Side-chain replacements in a nanobody designed against acylphosphatase

The starting design was a 124-residue nanobody that sat across two helical stretches and an adjoining loop of an acylphosphatase from Lactobacillaceae. All structures and binding effects described here were predicted by computation, not observed in experiments.

Target sequence: MRAVTLQASGRVQGVGFRWATKVAADKCGVNGIVRNLMDGSVFIEAEGEDQRVQVFIDVIKQSPTDFGKVNKLIVNDVEPQNYHNFRITN

Starting nanobody: QVQLQESGGGLVQAGGSLRLSCTTSGRTSGIILISWFRQAPGEEREFVGAILLKTGKTYYADSVKGRFTISRDNAKNTFYLQMNSLKTEDTAVYYCGALAVRVSGLLLFFVGYWGQGTQVTVSS

Residues are numbered sequentially along each chain, not by an antibody scheme. On one target helix, the binder's Leu33 rested on Val55, while its Leu52, Lys57 and Tyr59 gathered around Asp58. The binder's CDR3 loop covered the other helix, from Ala20 to Lys27, and reached the target loop spanning Pro64 to Phe67. Each step was made on the best design so far, called the baseline, and compared with it.

Step 1 was Leu108→Arg in CDR3. Under this variant, predicted interaction with the target was favoured, and it became the baseline. Leucine had packed against target Pro64 and Gly68 and shared a backbone hydrogen bond with Val15. Arginine only grazed Pro64 and Phe67, so the contacts did not explain the gain.

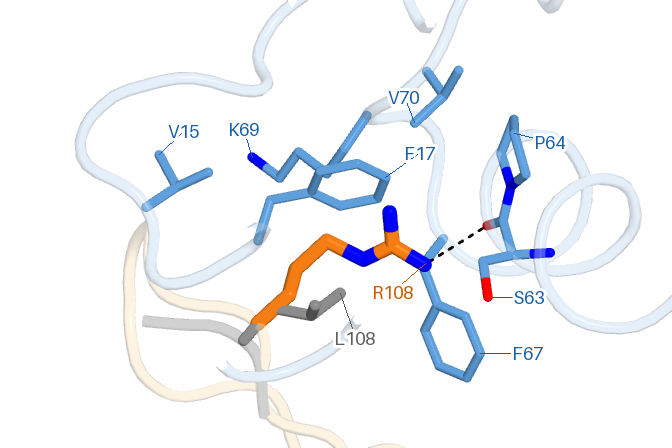
Leu108→Arg, with the old side chain gray, the new one orange, and target residues including Val15, Pro64 and Phe67 blue. Here and below, any dashes link polar atoms that lie close in one sampled model; the description keeps to bonds found in a majority of the models.

In step 2, the modelled affinity conferred by Leu33→Phe and Gly112→Tyr trailed the baseline's by far. Leu33 in CDR1 had leaned on target Val55, and Gly112 in CDR3 had brushed Val23 and Lys27. The variant could not be placed reliably and was dropped. Either new ring may have crowded the helices.

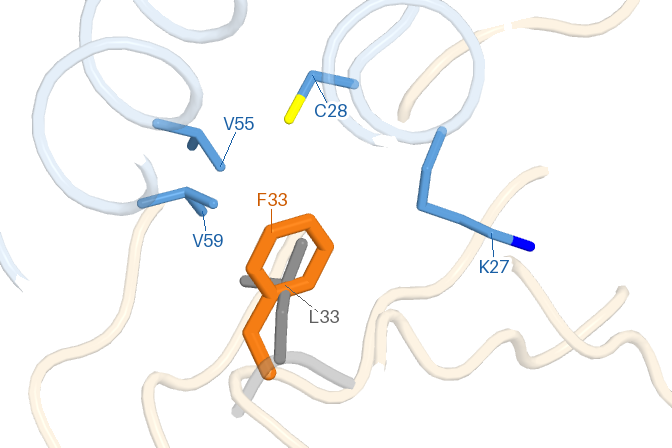
Leu33→Phe overlaid on the earlier pose, near target Lys27, Cys28, Val55 and Val59.

Once Thr55→Ser and Arg108→Leu were made in step 3, the binder was predicted to grip more loosely than the baseline, which stood. The binder's Thr55, in CDR2, had only skimmed target Gln62, and Arg108 was as lightly engaged with the target loop. No dependable pose emerged, and the two effects could not be separated.

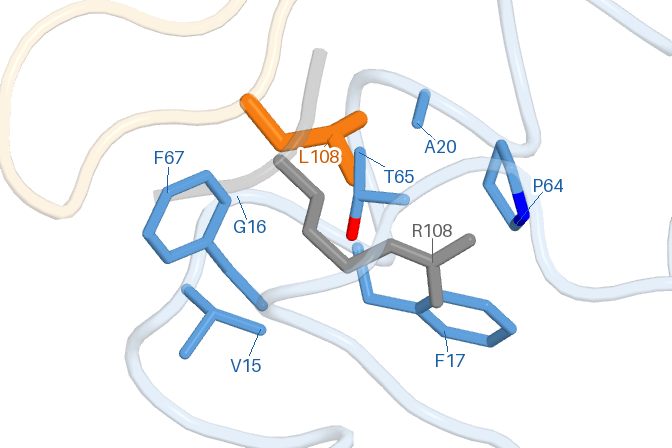
Arg108→Leu near target Val15, Phe17, Pro64 and Phe67.

For step 4, Ala50→Phe with Gly112→Gln, the computed binding verdict was strongly unfavourable, and neither was kept. Ala50 in CDR2 had lain just within reach of target Val55, as Gly112 had of Val23 and Lys27. Such small residues may mark places with little spare room, though the variant's position was too uncertain to show a clash.

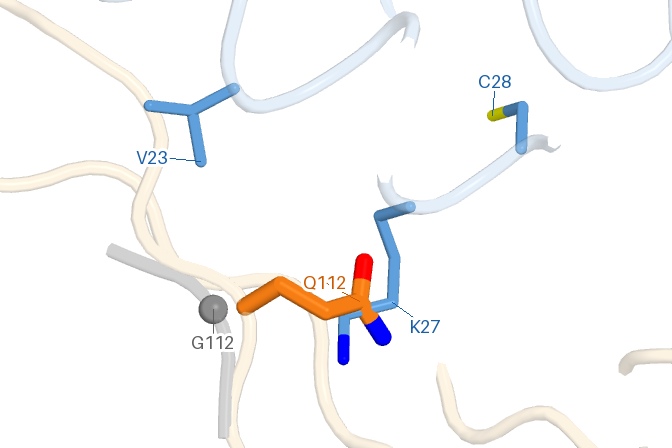
Gly112→Gln overlaid on the earlier pose, near target Val23, Lys27 and Cys28.

Step 5 put Tyr59→Asn and Leu106→Gln in the binder, and predicted binding worsened greatly. Tyr59 in CDR2 had lain across target Gln54, Val55 and Asp58, hydrogen bonding to the last, whereas Leu106 in CDR3 had no regular partner. Losing the tyrosine was therefore the likelier cause, although the new contacts were unresolved. Both replacements were discarded.

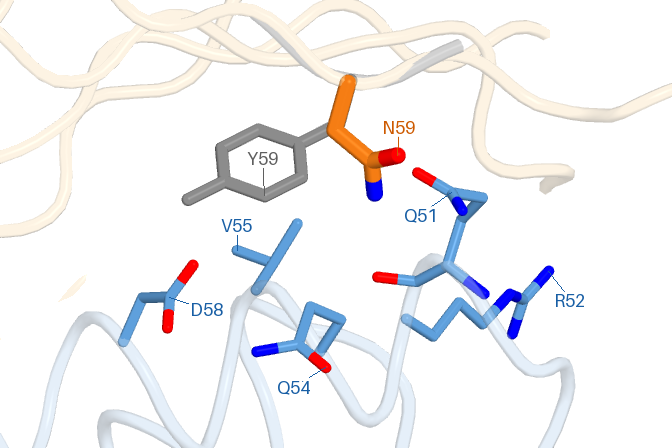
Tyr59→Asn overlaid on the earlier pose, near target Gln54, Val55 and Asp58.

Under step 6's variant, Thr55→Ser with Arg108→Ser, modelled interaction was disfavoured, and the baseline stayed. Ser55 skimmed target Gln62 as threonine had. Ser108 went beyond arginine's light touch, packing against target Asp66 and Phe67 and hydrogen bonding to their backbone. These closer contacts did not account for the decline.

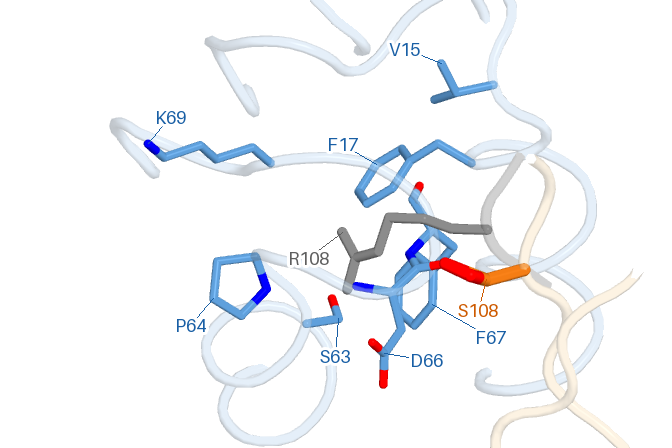
Arg108→Ser near target Pro64, Asp66 and Phe67.

In step 7, the predicted affinity conferred by Val101→Asn and Phe110→Leu, both in CDR3, far exceeded the baseline's, and both were carried forward. Val101 had lacked a consistent contact, but asparagine hydrogen bonded to the backbone of target Pro64 and packed against Asp66. Phe110 had spread over target Ala20, Val23, Ala24, Val59 and Ser63, while leucine kept only Ala20 and Val23. The binder's Ile32 also gained contact with Pro64. An amide suits exposed loop backbone, and the smaller leucine may have let the binder settle differently, but neither replacement was tested alone.

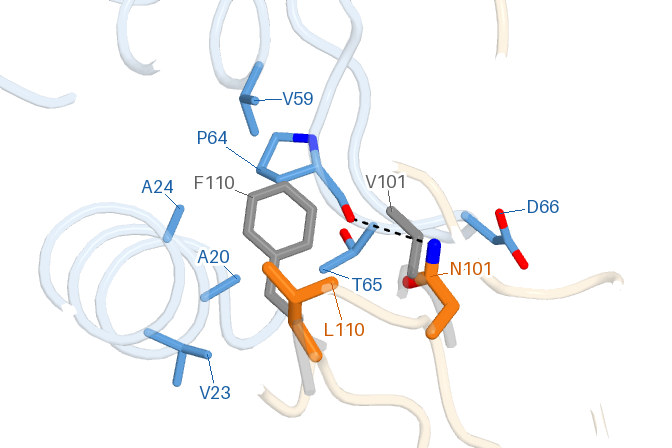
Phe110→Leu and Val101→Asn near target Ala20, Val23, Pro64 and Asp66.

Once Tyr113→Gln was made in step 8, the binder was expected to grip about as tightly as the baseline, so tyrosine stayed. Both residues at this CDR3 position made a backbone hydrogen bond to target Lys27. A main-chain contact can survive a change of side chain, which probably explained the tie.

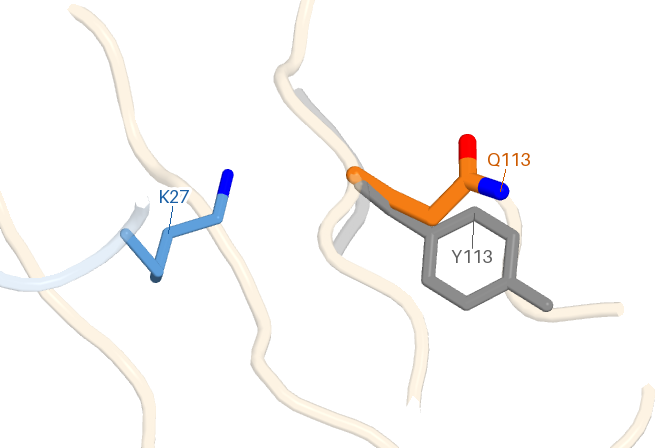
Tyr113→Gln beside target Lys27.

For Arg108→Trp in step 9, the computed binding verdict was unfavourable, and arginine was retained. By now Arg108 packed against target Phe67. Tryptophan instead met Phe17, Ala20 and Pro64 and restored the backbone bond to Val15. The binder's Asn101 gained packing against target Pro64, but its Ile32 lost Pro64 and its Leu99 lost Val23. The large ring may have won its contacts at the expense of others.

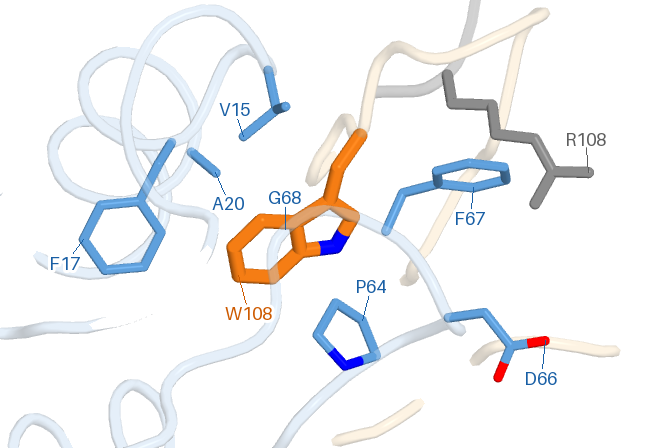
Arg108→Trp near target Val15, Phe17, Ala20, Pro64 and Phe67.

Step 10 put Arg108→Leu alone in the binder, and predicted binding worsened, leaving the baseline unchanged. Leucine traded target Phe67 for Thr65 and Asp66, and target Pro64 lost the binder's Ile32 while gaining its Leu110. A hydrocarbon side chain was plausibly a poorer match than arginine for this partly polar, acidic loop.

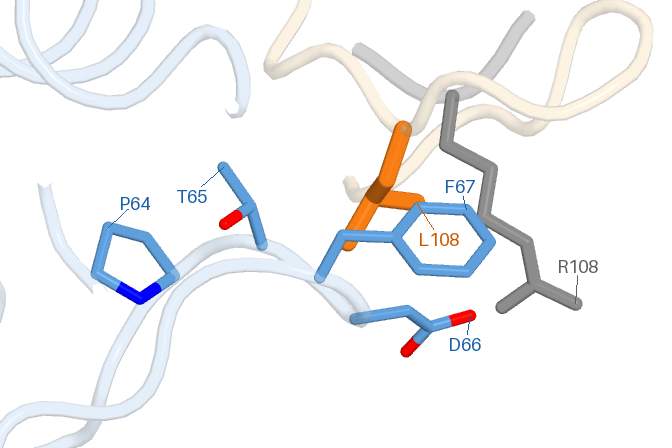
Arg108→Leu near target Pro64, Thr65, Asp66 and Phe67.

Under the Arg102→Gln variant of step 11, modelled interaction was favoured, and it became the baseline. Neither residue at this CDR3 position held a lasting target contact, although the binder's Leu33 now also reached target Val59. Removing the charge may have acted indirectly, but no direct contact explained the gain.

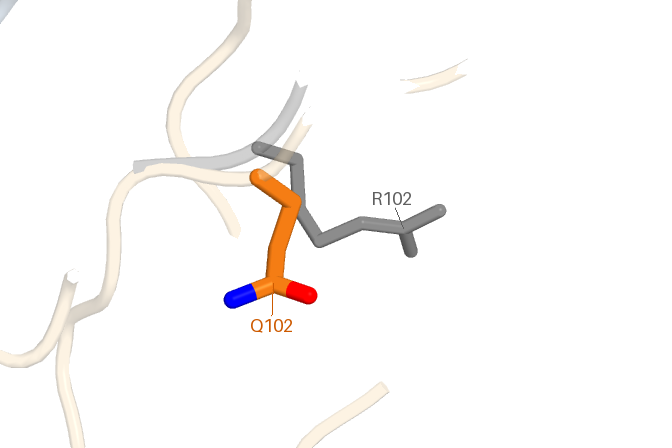
Arg102→Gln, with no target residue close enough to be drawn.

In step 12, the predicted affinity conferred by Tyr59→Leu fell far below the baseline's, and tyrosine was kept. The variant had no trustworthy pose. Leucine is hydrophobic, but it lacks both the broad ring that had covered target Gln54, Val55 and Asp58 and a hydroxyl to offer Asp58. This single replacement supported the suspicion raised in step 5.

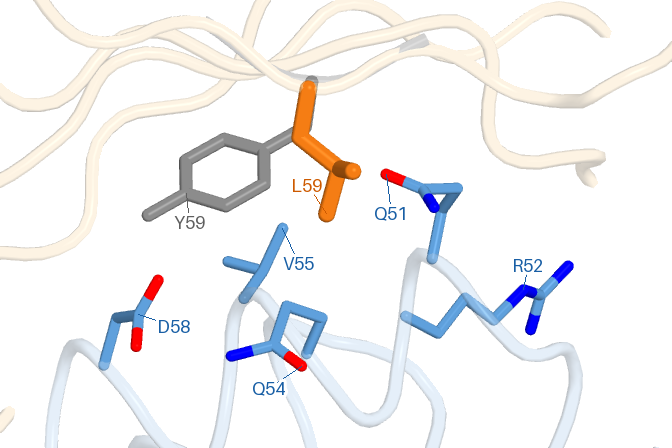
Tyr59→Leu overlaid on the earlier pose, near target Gln54, Val55 and Asp58.

Once Arg108→Leu was made on the updated baseline in step 13, the computed grip was again looser, and the replacement was rejected. Here arginine formed a salt bridge with target Asp66 and packed against Phe67. Leucine kept the packing but lost the bridge, and a new contact between binder Ala50 and target Val55 evidently did not compensate. This suggested that the positive charge mattered.

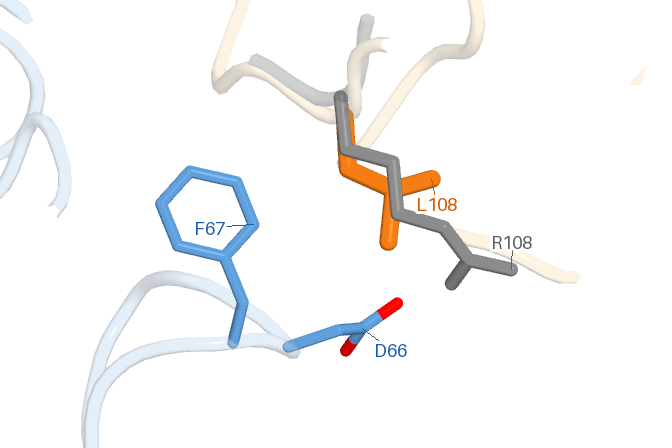
Arg108→Leu beside target Asp66 and Phe67.

For step 14, Leu52→Arg in CDR2, the predicted binding verdict was strongly unfavourable, so leucine remained. It had rested against target Asp58 and Gln62, and the variant could not be positioned with confidence. Arginine might seem a natural partner for Asp58, but the binder's Lys57 already paired with it. Another long, positive side chain may have crowded or repelled that lysine.

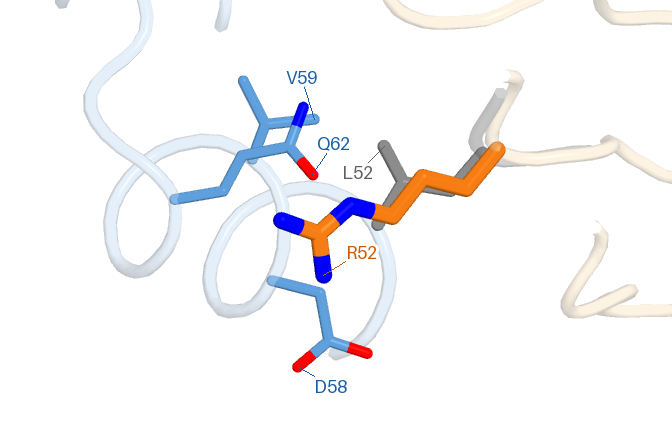
Leu52→Arg overlaid on the earlier pose, near target Asp58, Val59 and Gln62.

Step 15 put Tyr59→Val and Leu99→Lys in the binder, and modelled binding worsened greatly. Leu99 in CDR3 had packed against target Val23, Ala24 and Lys27, where lysine would bring a charge to nonpolar surface beside a like charge. Yet losing Tyr59's hold around target Asp58 could have been enough on its own. The pair gave no reliable pose and was set aside.

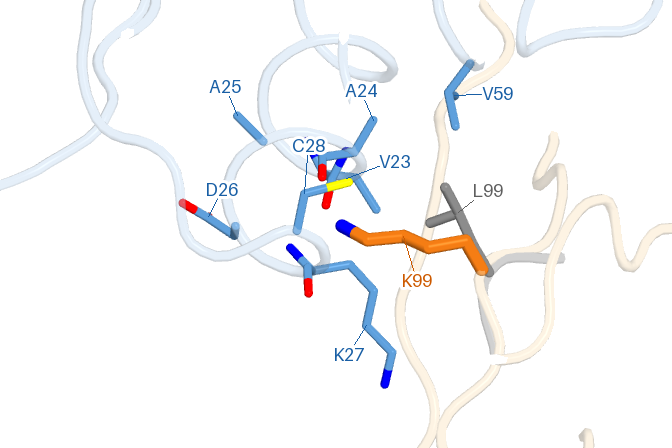
Leu99→Lys overlaid on the earlier pose, near target Val23, Ala24 and Lys27.

Under the Leu33→Trp variant of step 16, predicted interaction was strongly disfavoured, and leucine stayed. It had nestled against target Val55 and Val59, whereas tryptophan's contacts could not be established. Together with step 2, this suggested a site too tight for an aromatic ring.

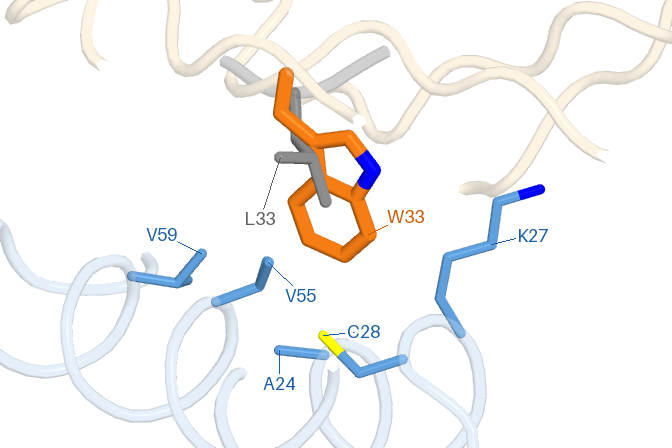
Leu33→Trp near target Lys27, Cys28, Val55 and Val59.

The best design overall came from step 11. It carried Val101→Asn, Arg102→Gln, Leu108→Arg and Phe110→Leu, had a confidently modelled interface, and was predicted to bind far better than the start.

Final nanobody: QVQLQESGGGLVQAGGSLRLSCTTSGRTSGIILISWFRQAPGEEREFVGAILLKTGKTYYADSVKGRFTISRDNAKNTFYLQMNSLKTEDTAVYYCGALANQVSGLLRFLVGYWGQGTQVTVSS

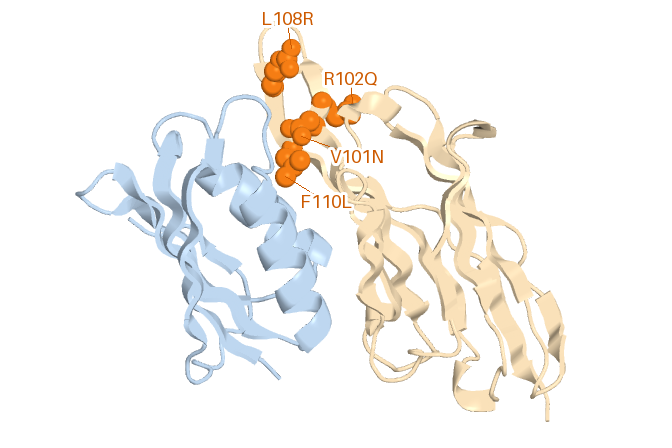
The final complex, with the target pale blue, the binder pale orange and the side chains that differ from the start as orange spheres.

Along the target helix bearing Val55 and Asp58, the predictions favoured a binder with leucines at 33 and 52 and a hydrogen-bonding aromatic, tyrosine, at 59. The binder's Phe47 packing and Lys57 salt bridge accompanied these but were never varied. Against the helix bearing target Val23, the favoured design used leucines at 99 and 110. For the target loop, the predictions preferred polar partners: asparagine at 101, introduced together with Leu110, for the Pro64 backbone, and arginine at 108 for Asp66 and Phe67. Away from direct contact, glutamine outranked arginine at 102. They argued against replacing the binder's Tyr59, putting arginine at 52 or a ring at 33, and giving up Arg108. Bulk at 50 or 112 and lysine at 99 also looked unpromising, though each was tried only in a pair.